A leucine on Class II hydrophobin 2 from Trichoderma asperellum lay where three helices of an 80-residue minibinder converged, amid a stretch of aliphatic target side chains.

Target sequence: APITETESHSIASRGSFSCPGGLINSSPMCCSVNVLGLLALDCRNVGPDGCVGSSKPNCCTLGTAGQGLICNEM

Starting binder: SKMKLIKKVFREHKDVLKKLSKKEIEEVIFIMEFIADNYSKEQLKIVKLLLKQKAEQDPKKREVIEMIIAFVEMLLAEMN

Structure prediction before any mutation:
């Protein structure tokens, strides 16, 4: 049977997004700036309400010291 | 210095630069300087791989991304 549109569906669908497993592009982040689609800035962890304000969902590879991240924008 | 390397890459990719607006060129310079200032040698190796993946995913930006990859390769060569 098709999945109903009820909000009780076990998969949360409040605008969440997923990233591939592993180490590459696997960390969900909300980023406010993207330079040429290549460098994401002002990134923070995805909160309970998803990405708020001007931030957009990204799947990033975490750097150890970078304030900018190489991400795939979702 | 990083600006010397940026100028060298630009000389080697003039045909790509001709296709870019002034704003886009300024953004490329920003990215190159950011990469040079913020990543270790080992992180640059990872950045190179990520940029190669992005070039495969985005044919419209492939030439610009390859120019940035060339810059990263020059940075890595100077760190040896």
């Amino acid at each position: 049977a098709p999945i109903t549109e009820t909000e009780s569906h076990s998969i949360a669908s409040r605008g969440s997004f997923s990233c591939p497993g592993g180490l590459i592009n696997s960390s969900p982040m909300c980023c406010s700036v993207n330079v040429l689609g290549l460098l994401a800035l002002d990134c923070r962890n995805v909160g309970p309400d998803g990405c708020v304000g001007s931030s957009k969902p990204n799947c990033c590879t975490l750097g150890t010291a970078g304030q900018g991240l190489i991400c795939n924008e979702m | 210095s990083k600006m010397k390397l940026i100028k060298k890459v630009f000389r080697e990719h003039k045909d790509v630069l001709k296709k870019l607006s002034k704003k886009e060129i300024e953004e490329v310079i920003f990215i190159m300087e950011f990469i040079a200032d913020n990543y270790s040698k080992e992180q640059l190796k990872i950045v190179k791989l990520l940029l190669k993946q992005k070039a495969e995913q985005d044919p419209k930006k492939r030439e610009v991304i390859e120019m940035i990859i060339a810059f990263v390769e020059m940075l890595l060569a100077e760190m040896n």

That residue, target Leu38, formed a hydrophobic patch with Val35, Leu36, Leu39 and Leu41. Binder helix 3 covered the patch, helix 5 touched it, and helix 4 extended to target Ile24, Ile70 and Asn72. All structures and outcomes here came from a structural model and remain plausible but untested predictions.

## Variant 1: positions 27 and 34

Glu27 to Met and Phe34 to Asn, both in helix 3, left predicted binding about the same. Methionine kept the glutamate's contacts with target Val35 and Leu36. Asparagine retained target Leu39 but lost Leu41 and Gly68, a loss perhaps offset by new contacts nearby.

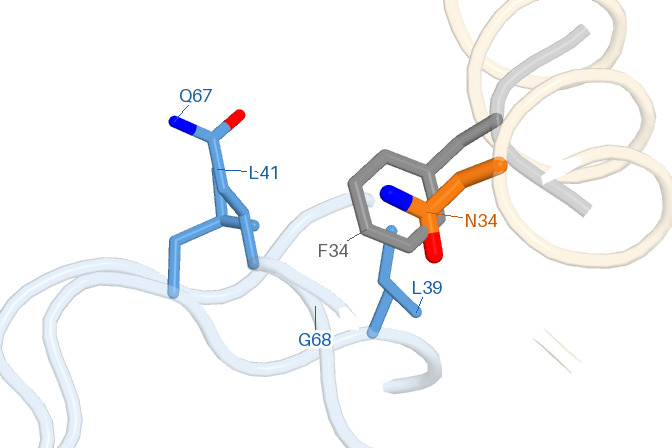
Phe34 to Asn, with the old side chain gray, the new one orange, and target Leu39, Leu41 and Gly68 blue. Dashes in these pictures mark polar contacts in a single prediction; the discussion ignores those that don't recur across predictions.

## Variant 2: positions 27, 49 and 50

Glu27 to Asp, Leu49 to Ile and Leu50 to Ala ranked better and became the current lead. In helix 4, contact with target Ile24 passed from position 50 to Ile49, while Ala50 still met target Thr61 and Ile70. Asp27 kept its predecessor's partners. The smaller Ala50 may have let the helix settle, as binder Gln53 also reached target Leu23, though no mutation was tested alone.

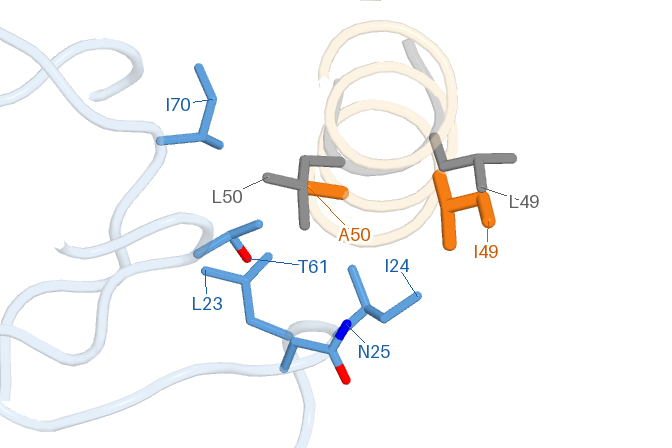
Leu50 to Ala and Leu49 to Ile beside target Ile24, Thr61 and Ile70.

## Variant 3: positions 5 and 35

With Leu5 to His in helix 1 and Ile35 to Met in helix 3, the ranking held level, and neither was kept. Neither position engaged the target steadily before or after, although binder Leu51 gained target Ile70.

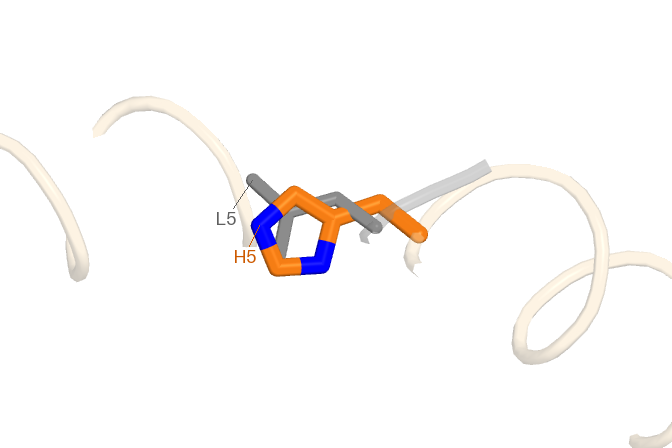
Leu5 to His, with no target residue near enough to show.

## Variant 4: positions 50, 54 and 61

Ala50 to Val, Lys54 to Leu and Lys61 to Leu were predicted to weaken binding greatly. Lys54, in helix 4, had hydrogen-bonded to target Asn72 and the backbone of Gly37 and Cys71. A leucine side chain cannot make such bonds, a likely part of the cost. Val50 also exchanged target Ile70 for Leu23, while Leu61 reached target Leu38.

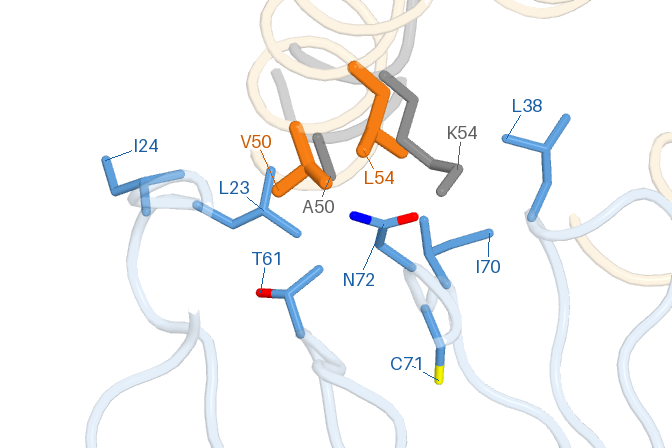
Lys54 to Leu and Ala50 to Val near target Leu23, Ile70, Cys71 and Asn72.

## Variant 5: positions 28, 53 and 57

The combination of Val28 to Tyr, Gln53 to Met and Gln57 to Leu ranked worse. On helix 4, Met53 lost the hydrogen bond to the target's Ile24 backbone, and Leu57 lost those to its Gly22 backbone and Asn72. Tyr28 lay against target Leu36 and Leu38, apparently too little compensation.

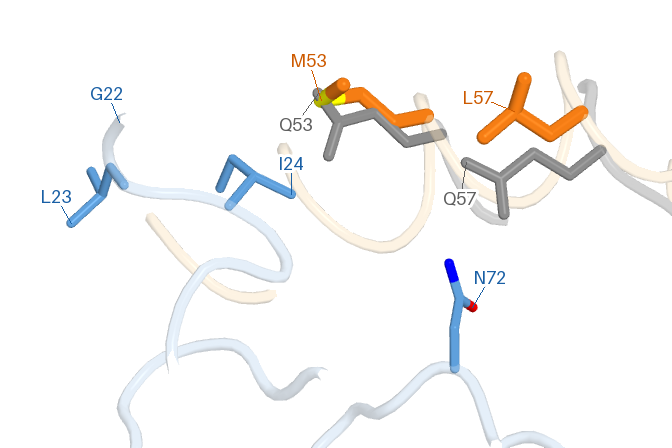
Gln53 to Met and Gln57 to Leu with target Gly22, Ile24 and Asn72.

## Variant 6: positions 30, 31 and 54

Phe30 to Tyr, Ile31 to Ala and Lys54 to Met ranked far worse. Tyr30 left target Val35, Leu39 and Leu41 for Val33, and Ala31 kept only target Val35, giving up the neighbouring leucines. Met54 touched the target but made none of lysine's hydrogen bonds. Both hydrophobic and polar losses probably contributed.

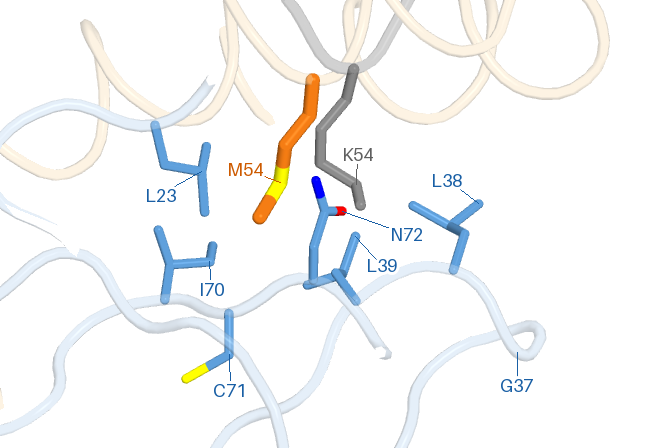
Lys54 to Met among target Leu23, Gly37, Cys71 and Asn72.

## Variant 7: positions 34 and 39

Phe34 to Leu and Tyr39 to Phe made no clear difference to the ranking and were dropped. Leucine preserved the contacts with target Leu39 and Gly68, suggesting that a ring was unnecessary. In the binder's loop, Phe39 still touched target Leu62 but lost the hydrogen bond to the Gly68 backbone.

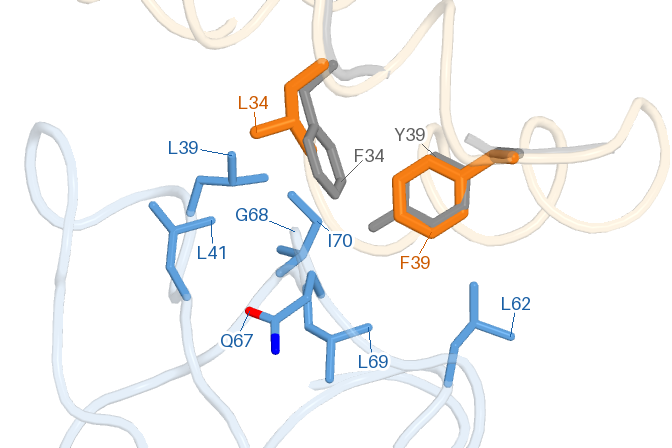
Phe34 to Leu and Tyr39 to Phe beside target Leu39, Leu62 and Gly68.

## Variant 8: positions 54, 61 and 65

Together, Lys54 to Glu, Lys61 to Phe and Ile65 to Gly were predicted to weaken binding. Glu54 still bonded to target Asn72 but not to the backbone, consistent with a carboxylate's inability to donate hydrogen bonds. In helix 5, Phe61 leaned on target Leu36, while Gly65 lost target Leu38 and may have loosened the helix.

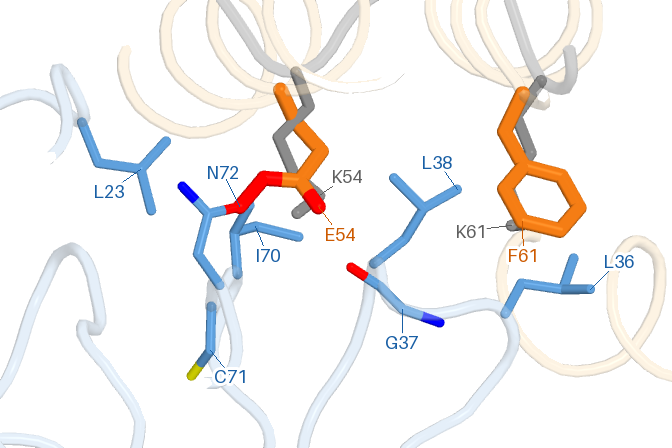
Lys54 to Glu and Lys61 to Phe near target Leu36, Gly37, Cys71 and Asn72.

## Variant 9: positions 47 and 63

Val47 to Ala in helix 4 and Glu63 to Asp in helix 5 ranked better, and both joined the current lead. Position 47 only grazed the target in either form, and position 63 had no steady contact. Target Ile70 now met binder Leu51 instead of Lys54, hinting that helix 4 had shifted, but the contacts gave no firm explanation.

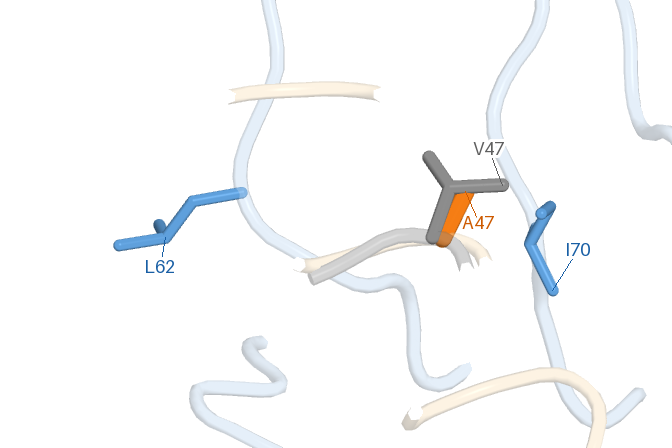
Val47 to Ala beside target Leu62 and Ile70.

## Variant 10: positions 33, 42 and 47

Glu33 to Asp, Glu42 to Asp and the reversal Ala47 to Val ranked worse. The acidic residues had no steady target partner. Val47 pressed on target Ile70, which switched back from binder Leu51 to Lys54. This mirror of variant 9 suggested a preference for alanine at 47, although other mutations accompanied it both times.

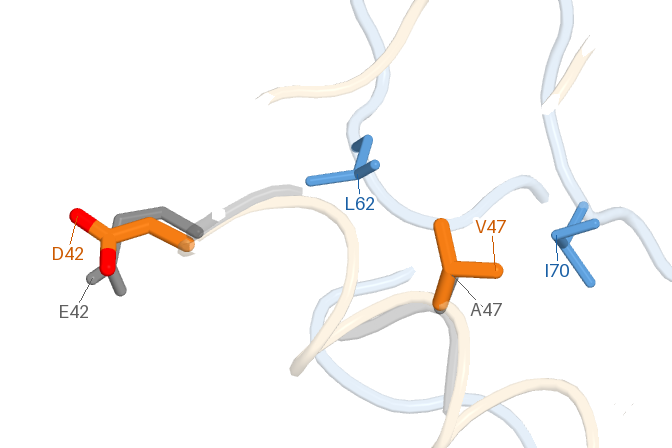
Ala47 to Val and Glu42 to Asp with target Leu62 and Ile70.

## Variant 11: positions 31, 38 and 64

After Ile31 to Met, Asn38 to Ser and Val64 to Leu, predicted binding was essentially unchanged, and the current lead stayed. Met31 held target Leu38 and Leu39 but released Val35 and Leu36; binder Val28 took up the latter, perhaps compensating. Ser38 and Leu64 merely brushed the target.

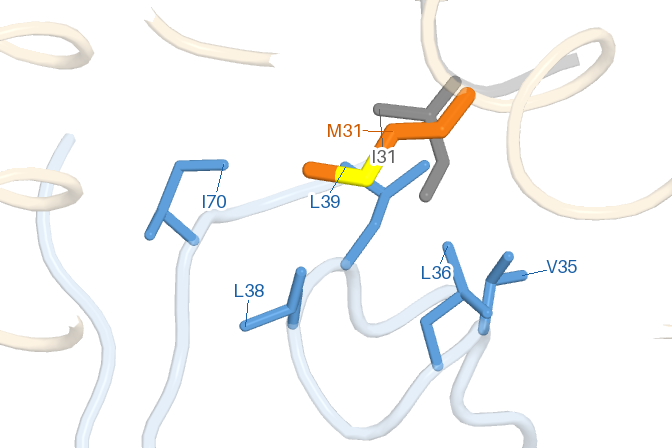
Ile31 to Met facing target Val35, Leu36, Leu38 and Leu39.

## Variant 12: positions 49, 54 and 57

Ile49 to Val, Lys54 to Asn and Gln57 to Tyr, all in helix 4, were predicted to weaken binding. Val49 no longer reached target Ile24, and Asn54 kept only the bond to the target's Cys71 backbone, so both may have been too short. Tyr57 traded hydrogen bonds for packing against target Pro20, Leu23 and Asn72.

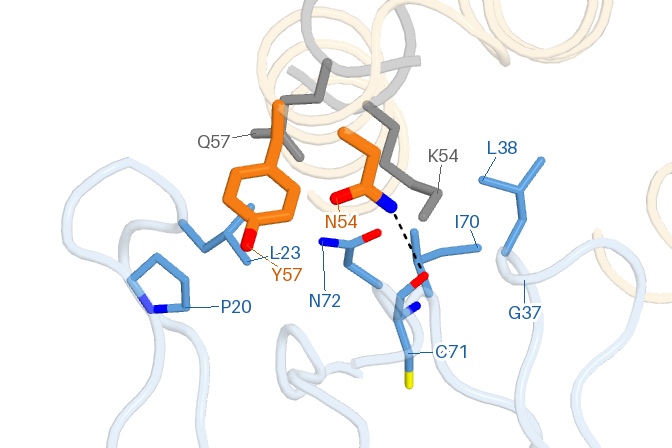
Lys54 to Asn and Gln57 to Tyr near target Pro20, Leu23, Cys71 and Asn72.

## Variant 13: positions 8, 39 and 45

Lys8 to Arg, Tyr39 to Phe and Lys45 to Glu probably ranked worse. Lacking the hydroxyl, Phe39 rested on target Leu62 and Gly68 without the backbone hydrogen bond. That loss had been tolerated in variant 7, and positions 8 and 45 had no steady contacts, so the cause was unclear.

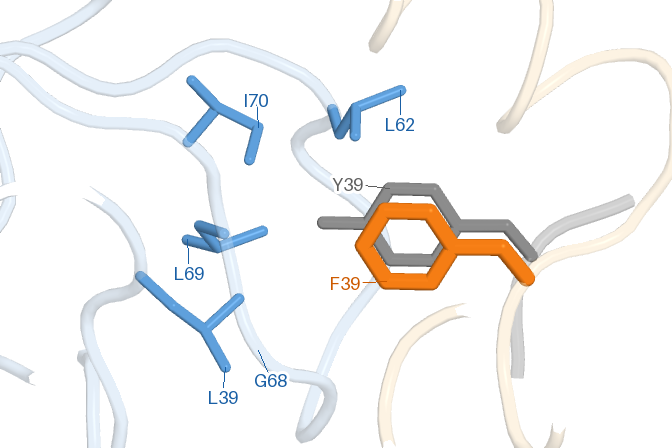
Tyr39 to Phe beside target Leu62 and Gly68.

## Variant 14: positions 14, 15 and 39

Lys14 to Glu and Asp15 to Asn, combined with Tyr39 to Phe, ranked level with the current lead and were not adopted. The helix 2 residues stayed off the interface. Phe39 again replaced the bond to target Gly68 with packing, suggesting that this bond mattered little.

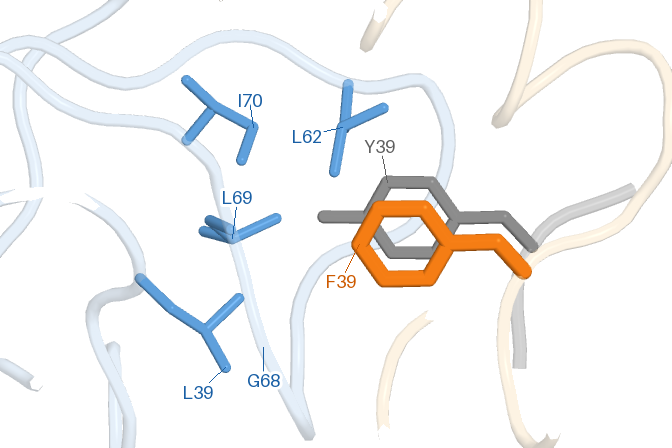
Tyr39 to Phe with target Leu39, Leu62, Gly68 and Ile70.

## Variant 15: positions 24, 64 and 68

The variant carrying Glu24 to Arg, Val64 to Leu and Ile68 to Trp ranked worse. Arg24 kept target Leu36, which Leu64 skimmed. From helix 5, Trp68 covered target Leu36 and Leu38, where isoleucine had hardly reached. Its bulk may have displaced helix 3, since binder Phe30, Ile31 and Phe34 lost target Val35, Leu38 and Leu41, respectively.

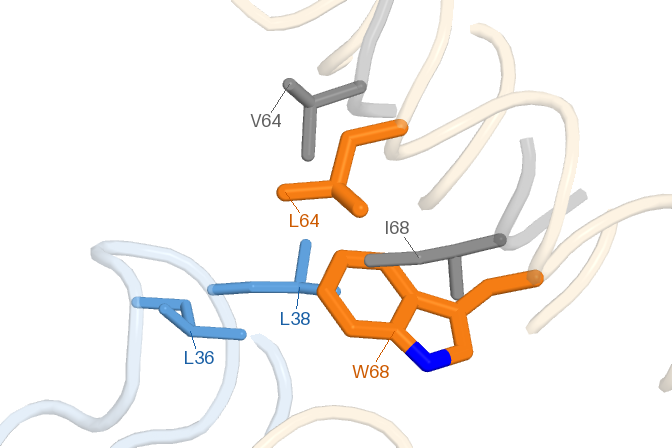
Ile68 to Trp and Val64 to Leu near target Leu36 and Leu38.

## Variant 16: positions 4, 64 and 70

Lys4 to Leu, Val64 to Ile and Ala70 to Ser were predicted to strengthen binding slightly and were carried forward. Ile64 came into glancing contact with target Leu36 and Leu38, while binder positions 4 and 70 remained off the interface. So faint a change did not clearly explain the gain.

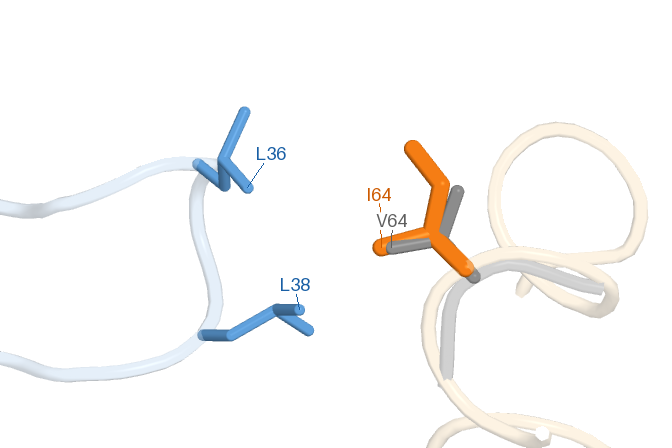
Val64 to Ile beside target Leu36 and Leu38.

## Variant 17: positions 34 and 54

Pairing Phe34 to Leu with Lys54 to Val gave a worse ranking. Leu34 lost target Leu41, while Val54 forfeited all of lysine's hydrogen bonds and scarcely reached target Leu23 and Leu38. Because Leu34 had been tolerated in variant 7, position 54 was the likelier cause.

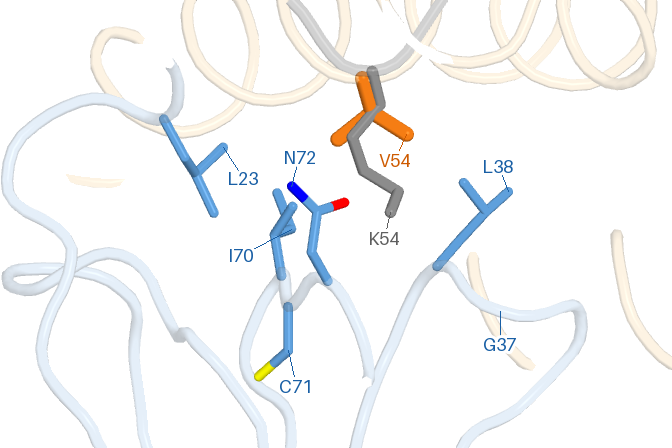
Lys54 to Val among target Leu23, Gly37, Leu38, Cys71 and Asn72.

## Variant 18: positions 4 and 5

Leu4 to Lys and Leu5 to His hardly moved the ranking, and the current lead stood. Neither helix 1 position held a steady target contact, and the reversal suggested that Leu4 had added little in variant 16.

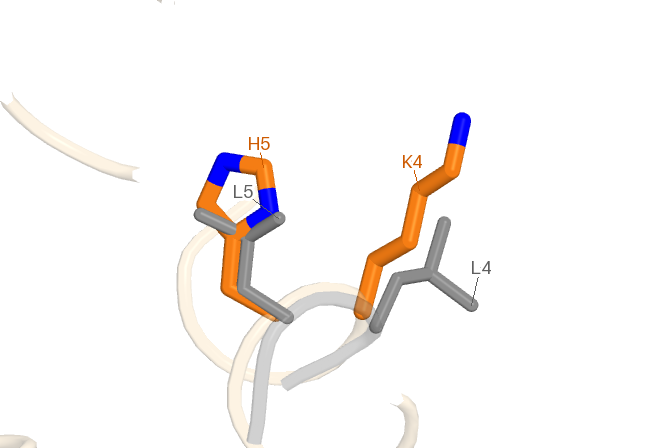
Leu4 to Lys and Leu5 to His, with no target residue close enough to appear.

## The final design

Variant 16 was the best overall and ranked far better than the start, although its predicted interface carried only moderate confidence. It combined Lys4 to Leu, Glu27 to Asp, Val47 to Ala, Leu49 to Ile, Leu50 to Ala, Glu63 to Asp, Val64 to Ile and Ala70 to Ser.

Final binder: SKMLLIKKVFREHKDVLKKLSKKEIEDVIFIMEFIADNYSKEQLKIAKIALKQKAEQDPKKRDIIEMIISFVEMLLAEMN

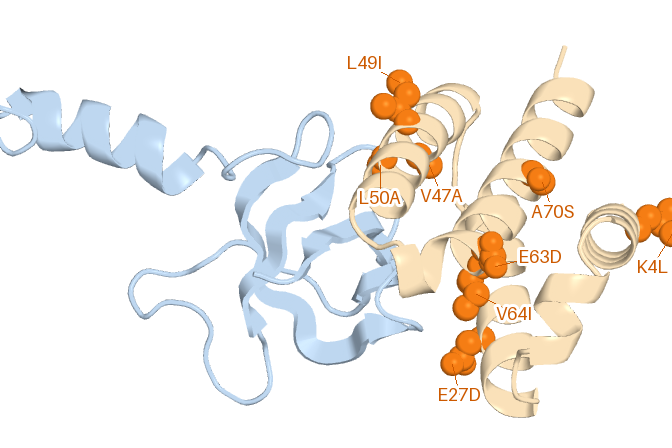
The final complex, with the target pale blue, the binder pale orange and side chains that differ from the start as orange spheres.

The predictions favored a hydrophobic binder face flanked by hydrogen-bonding side chains. Binder Phe30, Ile31 and Phe34, supported by Ile65, covered the patch around target Leu38. Methionine was tolerated at 31, and positions 34 and 39 were fairly permissive. On helix 4, the favored pattern was alanine at 47 and 50, isoleucine at 49 against target Ile24, and glutamines at 53 and 57 bonding to the target backbone. Lysine at 54 offered both length and a hydrogen-bond donor, and every variant that replaced it ranked worse, though always alongside other mutations.

The predictions argued against making positions 53, 54 and 57 hydrophobic, cutting Ile31 or Ile65 down to very small residues, and crowding the leucine patch with tryptophan at binder position 68.